Interface edits in a minibinder against a bacterial DUF6950 family protein

The target was a bacterial DUF6950 family protein, or possibly one domain of it.

Target sequence: MARLIDWQSRLTDYLIATARTPFRPGQQDCALWVAGAVAEMTGENPAPNADYSTIKAGLNVLKSLGFDDHVAFVAAHFEAVHPAFAQPGDIAVVAGDLDQSLGIVLGETVAVLKSSGWGHVPASTATQVFRV

Starting binder sequence: SRKEKIIELIKKMLKIIWGEEADEEELEEAAENLYPLFKLNPNEFIKAMEKQRDKKKGGISDEEFETLRQRLKAIAQQ

The two are predicted to dock like this:
């Protein structure tokens, strides 16, 4: 997939529009939220088309497609780059307490979906980066 | 600081967009979270904020919002 000419405008619109959208598995979770950002930047949504309402059910959808988790799915669809070369719009993997989260690189920070909308963490916490 | 001035302007713009639905802590947190988008591309950020205001107001002009937009645009061009 390749970025649209106006990807910055589209990404910016998306991030502002979702600033207060709460986390809801199957509607707005970290994987679907990141997939929406990628869809804005490229015109194609990478997420599988499936109905689910829990995190566990979403994971089972990925396993039925042959992927161990959301990070494995991203790794199969996007080129990995060293985190030091992260660019705005890239997908980042950041460590959480219990699981890995996906985010969007903005520069020195990574935007990450949280319970009441998105927030940010230092880009230095990214363990993997994928070129969008 | 310049960063603090930018965040304050973003917060005031968000207050106009979201109105009485957002309290001061929510506005401050959101403005701090949006600041990196302004740094990334100030002109695209300003356009996107105006689009959000227009959706809320039905495209009705707001003199206070325009003043804030122009101040933020001026900072972006420094």

All structures and binding effects described here were computed, and none was measured.

The first mutant of the binder carried Glu21→Ile and Asn33→Glu, and predicted affinity fell relative to the starting design, which remained the baseline. Loop residue 21 lost a marginal contact with target Arg20. In helix 2, Glu33 still lay against target Trp118, Gly119 and His120, but lacked the asparagine's hydrogen bond to the Trp118 backbone. A carboxylate cannot donate such a bond, although either edit could have caused the decline.

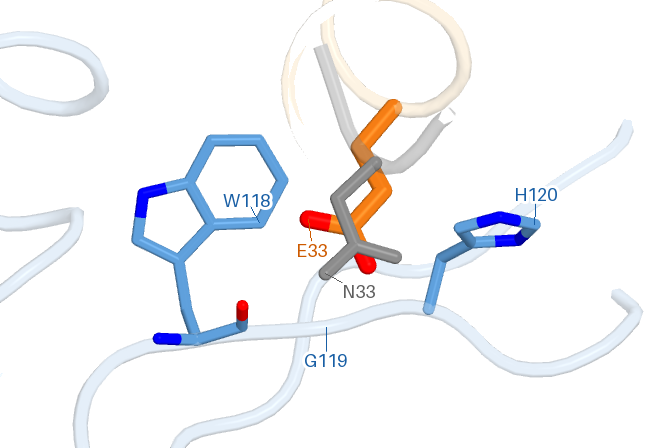
Asn33→Glu beside target Trp118, Gly119 and His120, with the old side chain in gray, the new one in orange and target residues in blue. Only one of the repeated predictions is pictured each time, with dashes for its possible hydrogen bonds; some don't hold up in repeat predictions, and the text doesn't count them.

Glu32→Arg with Leu40→Tyr, both in helix 2, had a negative predicted effect. Arg32 gave up a faint contact with target His120, while Tyr40 reached beyond target Pro88 to Trp7 and Gln8. Meanwhile binder Asn33 lost its hydrogen bond, and binder Leu37 left target Leu15 and Trp118, suggesting that the larger ring unsettled the helix's fit.

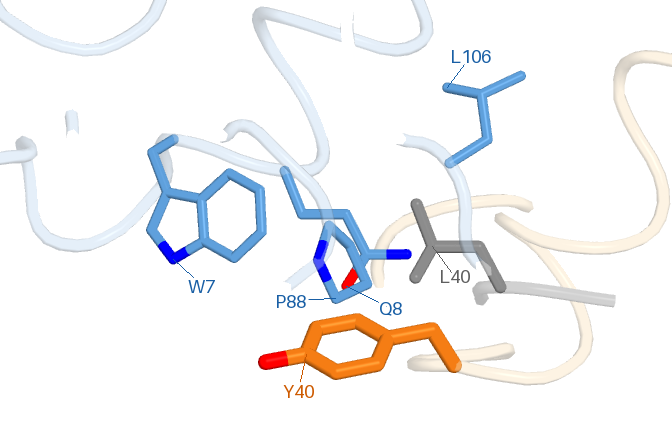
Leu40→Tyr with target Trp7, Gln8, Pro88 and Leu106.

Predicted affinity also fell when Glu32→Arg was paired with Pro36→Ala. Position 32 again lost touch with target His120. Binder Pro36 had grazed target Leu106 and Thr109, whereas alanine rested against Leu106 alone. These small changes did not explain the result.

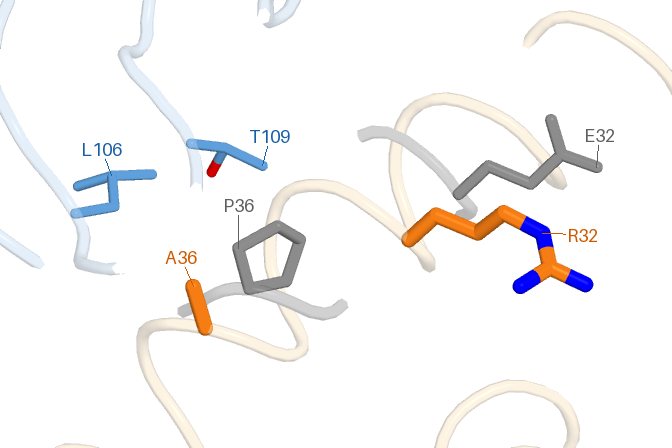
Pro36→Ala and Glu32→Arg with target Leu106 and Thr109.

For Glu26→Gly in helix 2 with Phe45→Tyr in helix 3, the predicted effect was negative. Glycine removed a salt bridge to target Arg20 and is also a poor helix former. Tyr45 kept the contact with target Ile16 and added Thr12, while the salt bridge to target Asp13 passed from binder Lys51 to Lys55.

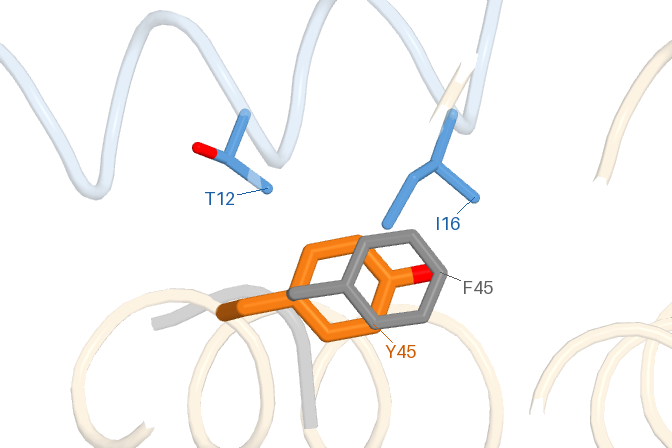
Phe45→Tyr with target Thr12 and Ile16.

Ala22→Gly with Leu37→Ile lowered predicted affinity. Loop residue 22 remained at the fringe of target Arg20. Ile37 retained target Leu15, Leu106 and Trp118 and added Thr12, but binder Phe45 moved from target Ile16 to Thr12. Isoleucine branches closer to the backbone than leucine and may have altered the surrounding packing.

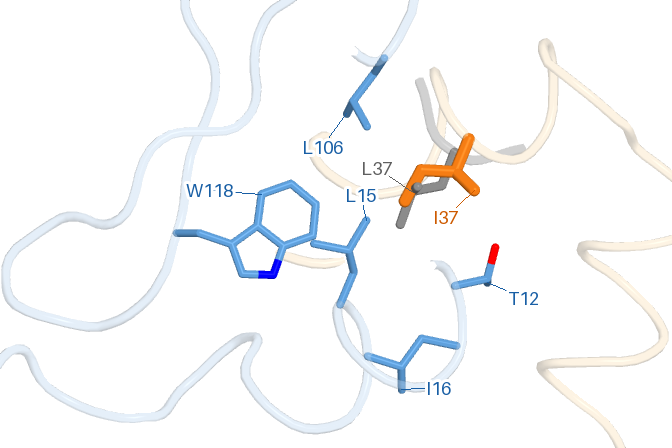
Leu37→Ile among target Thr12, Leu15, Ile16, Leu106 and Trp118.

Glu26→Ile with Asn33→Ala left predicted affinity essentially unchanged, and the baseline was kept. Both the salt bridge to target Arg20 and the hydrogen bond to target Trp118 disappeared. However, binder Leu14 and Trp18 now met target Ile16, with Trp18 hydrogen bonding to its backbone. These gains may have offset the losses, so neither original polar contact appeared indispensable.

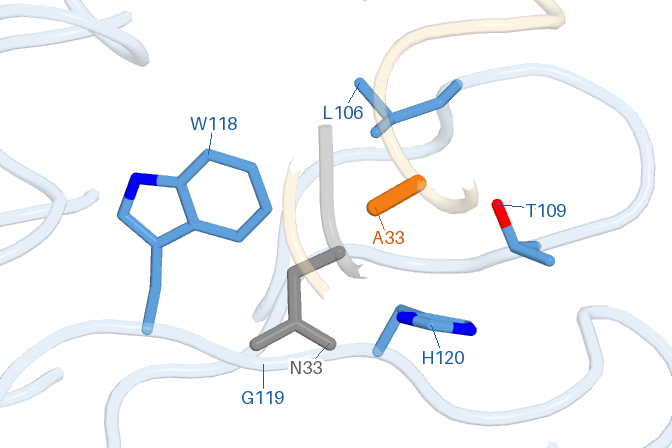
Asn33→Ala near target Trp118, Gly119 and His120.

With Leu34→Phe in helix 2 and Lys51→Arg in helix 3, predicted affinity rose, and this mutant became the baseline. The phenyl ring kept leucine's contacts with target Ile16 and Trp118 and extended to Ala19, plausibly covering more nonpolar surface. Arg51 preserved the salt bridge to target Asp13 while its guanidinium group also hydrogen bonded to target Ser9. Binder Glu29 gained a salt bridge to target Lys114. The two edits' contributions could not be separated.

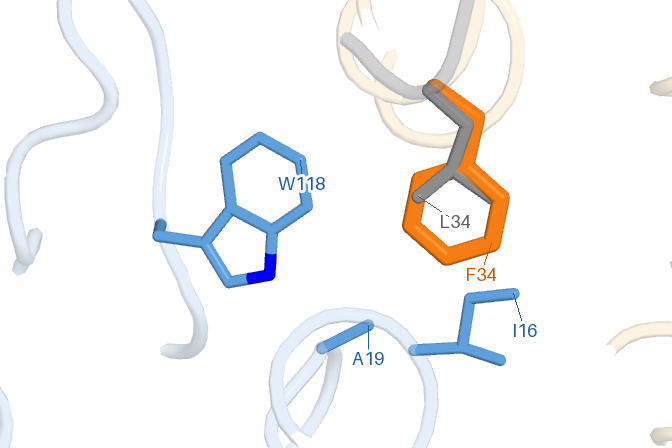
Leu34→Phe with target Ile16, Ala19 and Trp118.

Against this baseline, Glu26→Asp with Lys39→Ser had a negative predicted effect. Both helix 2 side chains became shorter, and their respective salt bridges to target Arg20 and Glu108 vanished, as did that between binder Glu21 and Arg20. Aspartate kept the charge but apparently lacked the reach.

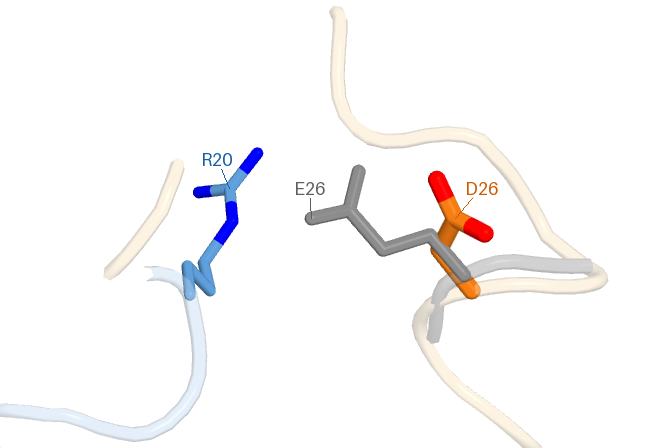
Glu26→Asp beside target Arg20.

Glu26→Tyr with Phe45→Val produced a large fall in predicted affinity. Tyr26 traded the salt bridge for packing against target Arg20 and hydrogen bonds to the backbone of Ala19 and Arg20. Val45 lost target Ile16 and only brushed Thr12, probably leaving a hydrophobic gap. The salt bridges of binder Glu21 and Glu29 were also lost.

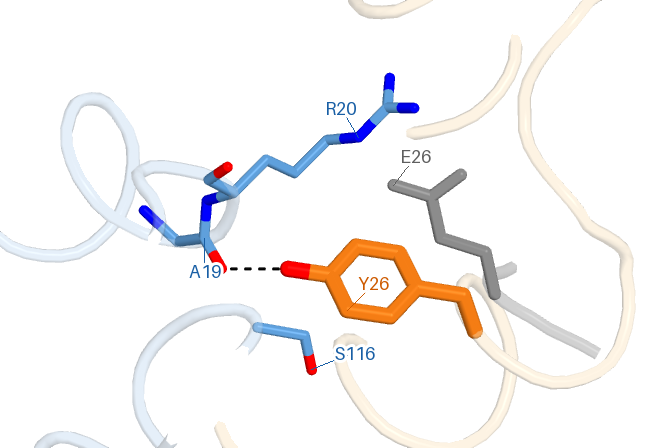
Glu26→Tyr with target Ala19, Arg20 and Ser116.

The predicted effect of Leu37→Met with Phe45→Tyr was strongly negative. Met37 retained target Leu15 and Leu106 but exchanged Trp118 for Thr12, and Tyr45 likewise shifted from target Ile16 to Thr12. Both edits were chemically conservative, which suggested that this hydrophobic patch was sensitive to exact side-chain shape.

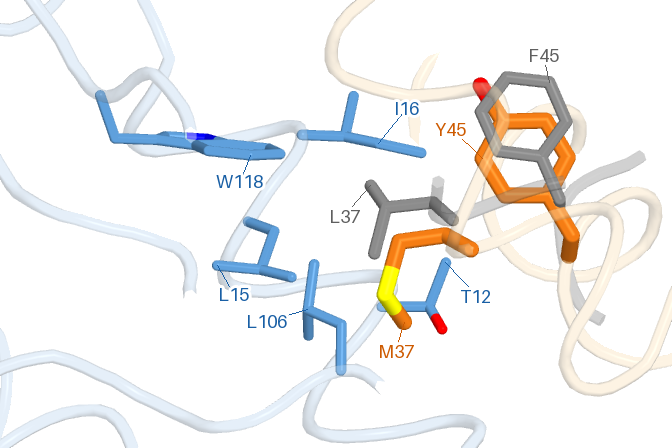
Leu37→Met and Phe45→Tyr with target Thr12, Leu15, Ile16, Leu106 and Trp118.

Glu32→Thr with Ala48→Ser was about neutral for predicted affinity and was not carried forward. Thr32 made no lasting contact with the target. In helix 3, Ser48 stayed against target Thr12 and added a hydrogen bond to Asp13, which may have done little more than replace bonds to water.

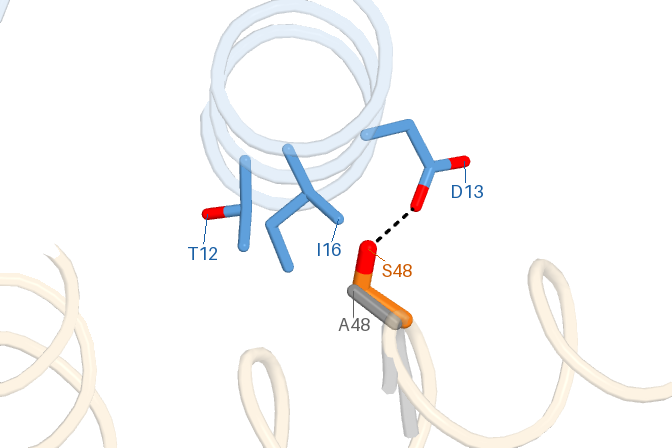
Ala48→Ser with target Thr12, Asp13 and Ile16.

Predicted affinity held roughly steady with Asn33→Tyr and Gln52→Tyr, and the baseline stood. Tyr33 lay along target Trp118, Gly119 and His120 without the backbone hydrogen bond, and Tyr52, in helix 3, contacted target Ile16 as glutamine had. Neither ring found a new partner, and binder Glu29 lost its salt bridge.

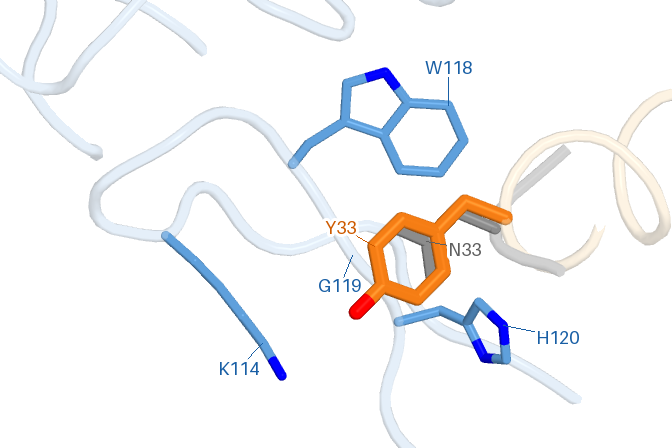
Asn33→Tyr with target Lys114, Trp118, Gly119 and His120.

Combining Glu29→Phe with Leu40→Tyr lowered predicted affinity. Phe29, in helix 2, gave up the salt bridge to target Lys114 for a glancing contact with Trp118. Tyr40 kept target Pro88 and Leu106 and hydrogen bonded to Gln8. The lost charge pair was a plausible cause, although both mutants containing Tyr40 had fared worse than their baselines.

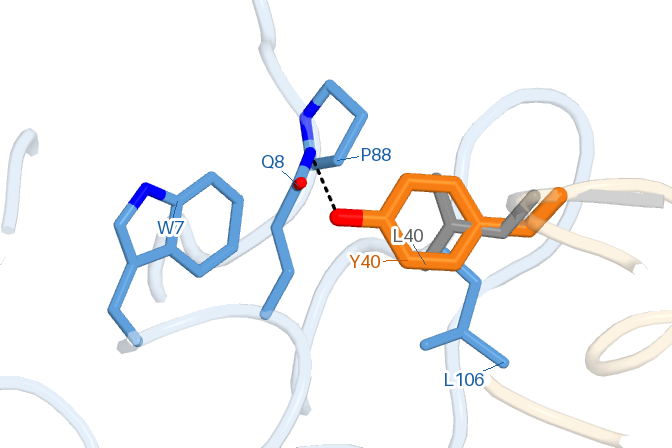
Leu40→Tyr with target Trp7, Gln8, Pro88 and Leu106.

Glu26→Asp with the reversion Phe34→Leu gave a negative predicted effect. Asp26 scarcely reached target Arg20, Leu34 no longer met target Ala19, and the salt bridges of binder Glu21 and Glu29 disappeared. This was consistent with a benefit from phenylalanine, but Asp26 had already featured in an unfavorable mutant and could have been responsible.

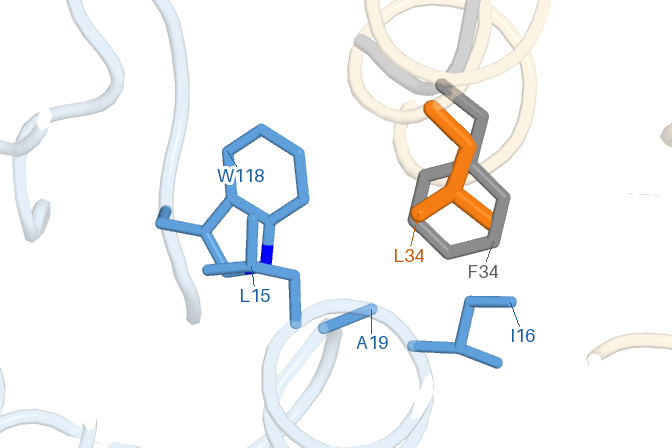
Phe34→Leu with target Leu15, Ile16, Ala19 and Trp118.

Pro36→Gln with Glu50→Arg had a positive predicted effect, and both edits entered the baseline. Binder Pro36 had simply rested against target His120, whereas glutamine lay against both Thr109 and His120 and hydrogen bonded to each. Replacing proline may also have steadied helix 2. Position 50, in helix 3, had no persistent target contact before or after, so Gln36 was the likelier, though unproven, source of the gain.

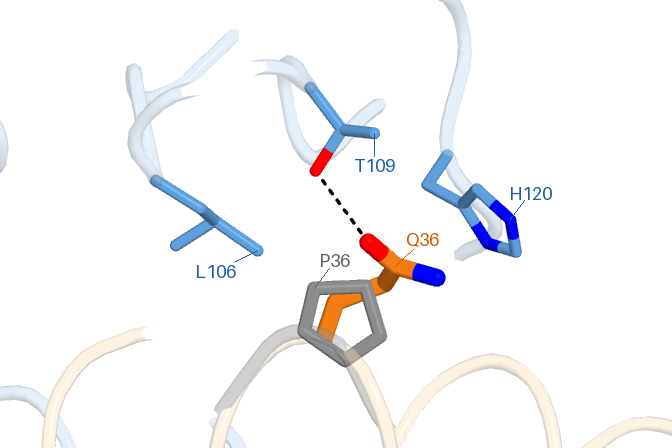
Pro36→Gln with target Leu106, Thr109 and His120.

Predicted affinity fell with Trp18→Asp and Lys39→Gln. The helix 1 tryptophan had covered target Ala19 and Arg20. Aspartate formed a salt bridge to Arg20 instead, but binder Glu26 lost its own, so the ring's packing was apparently surrendered for little return. Gln39 dropped a marginal contact with target Glu108.

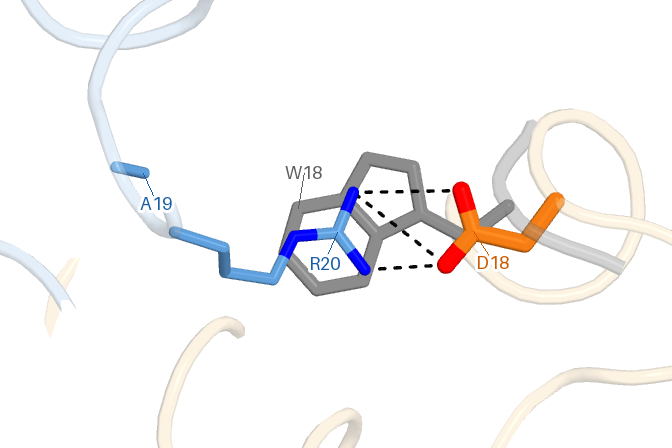
Trp18→Asp with target Ala19 and Arg20.

Leu37→Gln with Lys39→Arg caused a steep fall in predicted affinity. The complex could not be modelled reliably, leaving the new contacts unknown. Binder Lys39 had only skirted target Glu108, whereas Leu37 had sat among target Leu15, Leu106 and Trp118. A polar amide in that hydrophobic site was the more probable cause.

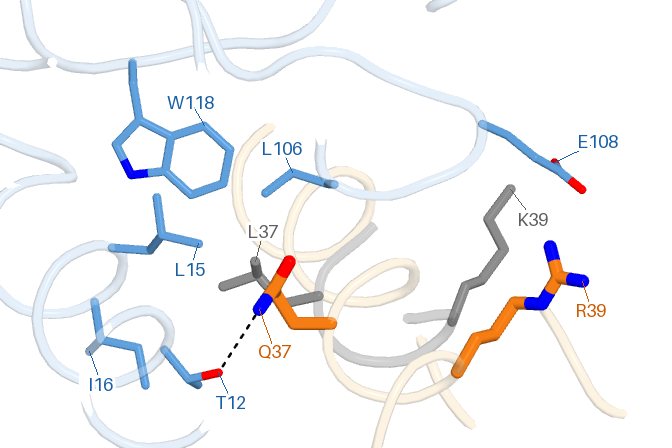
Leu37→Gln and Lys39→Arg with target Leu15, Leu106, Glu108 and Trp118.

Phe38→Tyr in helix 2 with Lys56→Glu in helix 3 raised predicted affinity, and the mutant became the baseline. Neither position made sustained contact with the target before or after, so the contacts did not explain the gain. An indirect effect on the binder's fold or charge was possible.

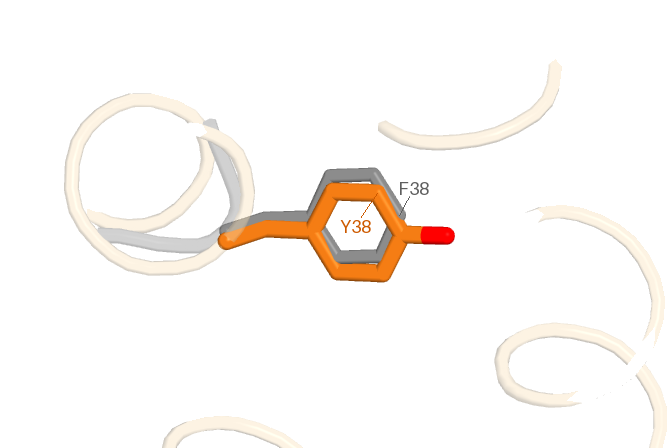
Phe38→Tyr, with no target residue close enough to be drawn.

This mutant was the best design overall, with a confidently modelled interface and a predicted affinity far above that of the start. It carried Leu34→Phe, Pro36→Gln, Phe38→Tyr, Glu50→Arg, Lys51→Arg and Lys56→Glu.

Final binder sequence: SRKEKIIELIKKMLKIIWGEEADEEELEEAAENFYQLYKLNPNEFIKAMRRQRDKEKGGISDEEFETLRQRLKAIAQQ

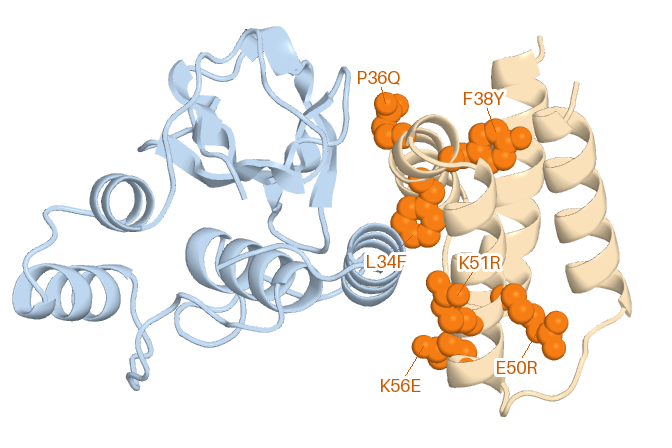
The whole final complex, with the target in pale blue, the binder in pale orange and side chains that differ from the start as orange spheres.

The predictions favored a closely fitted hydrophobic center on binder helices 2 and 3. It comprised Leu37 against target Leu15, Leu106 and Trp118, Phe34 across target Ile16, Ala19 and Trp118, and Phe45 against target Ile16. Binder Leu40 at target Pro88 and Leu106, and binder Trp18 at target Ala19 and Arg20, flanked this center.

Around it, the predictions favored polar side chains long enough to reach their partners: binder Gln36 to target Thr109 and His120, Arg51 to target Ser9 and Asp13, Glu26 to target Arg20, Glu29 to target Lys114, and Lys39 to target Glu108. Binder positions 33, 48 and 52 appeared more tolerant, and Tyr38 with Glu56 was favored without direct contact.

Because edits came in pairs, these preferences remained inferences. The predictions argued most strongly against replacing binder Leu37 or Phe45, even conservatively, and also against tyrosine at 40, arginine at 32, and shorter side chains at 39 or aspartate at 26.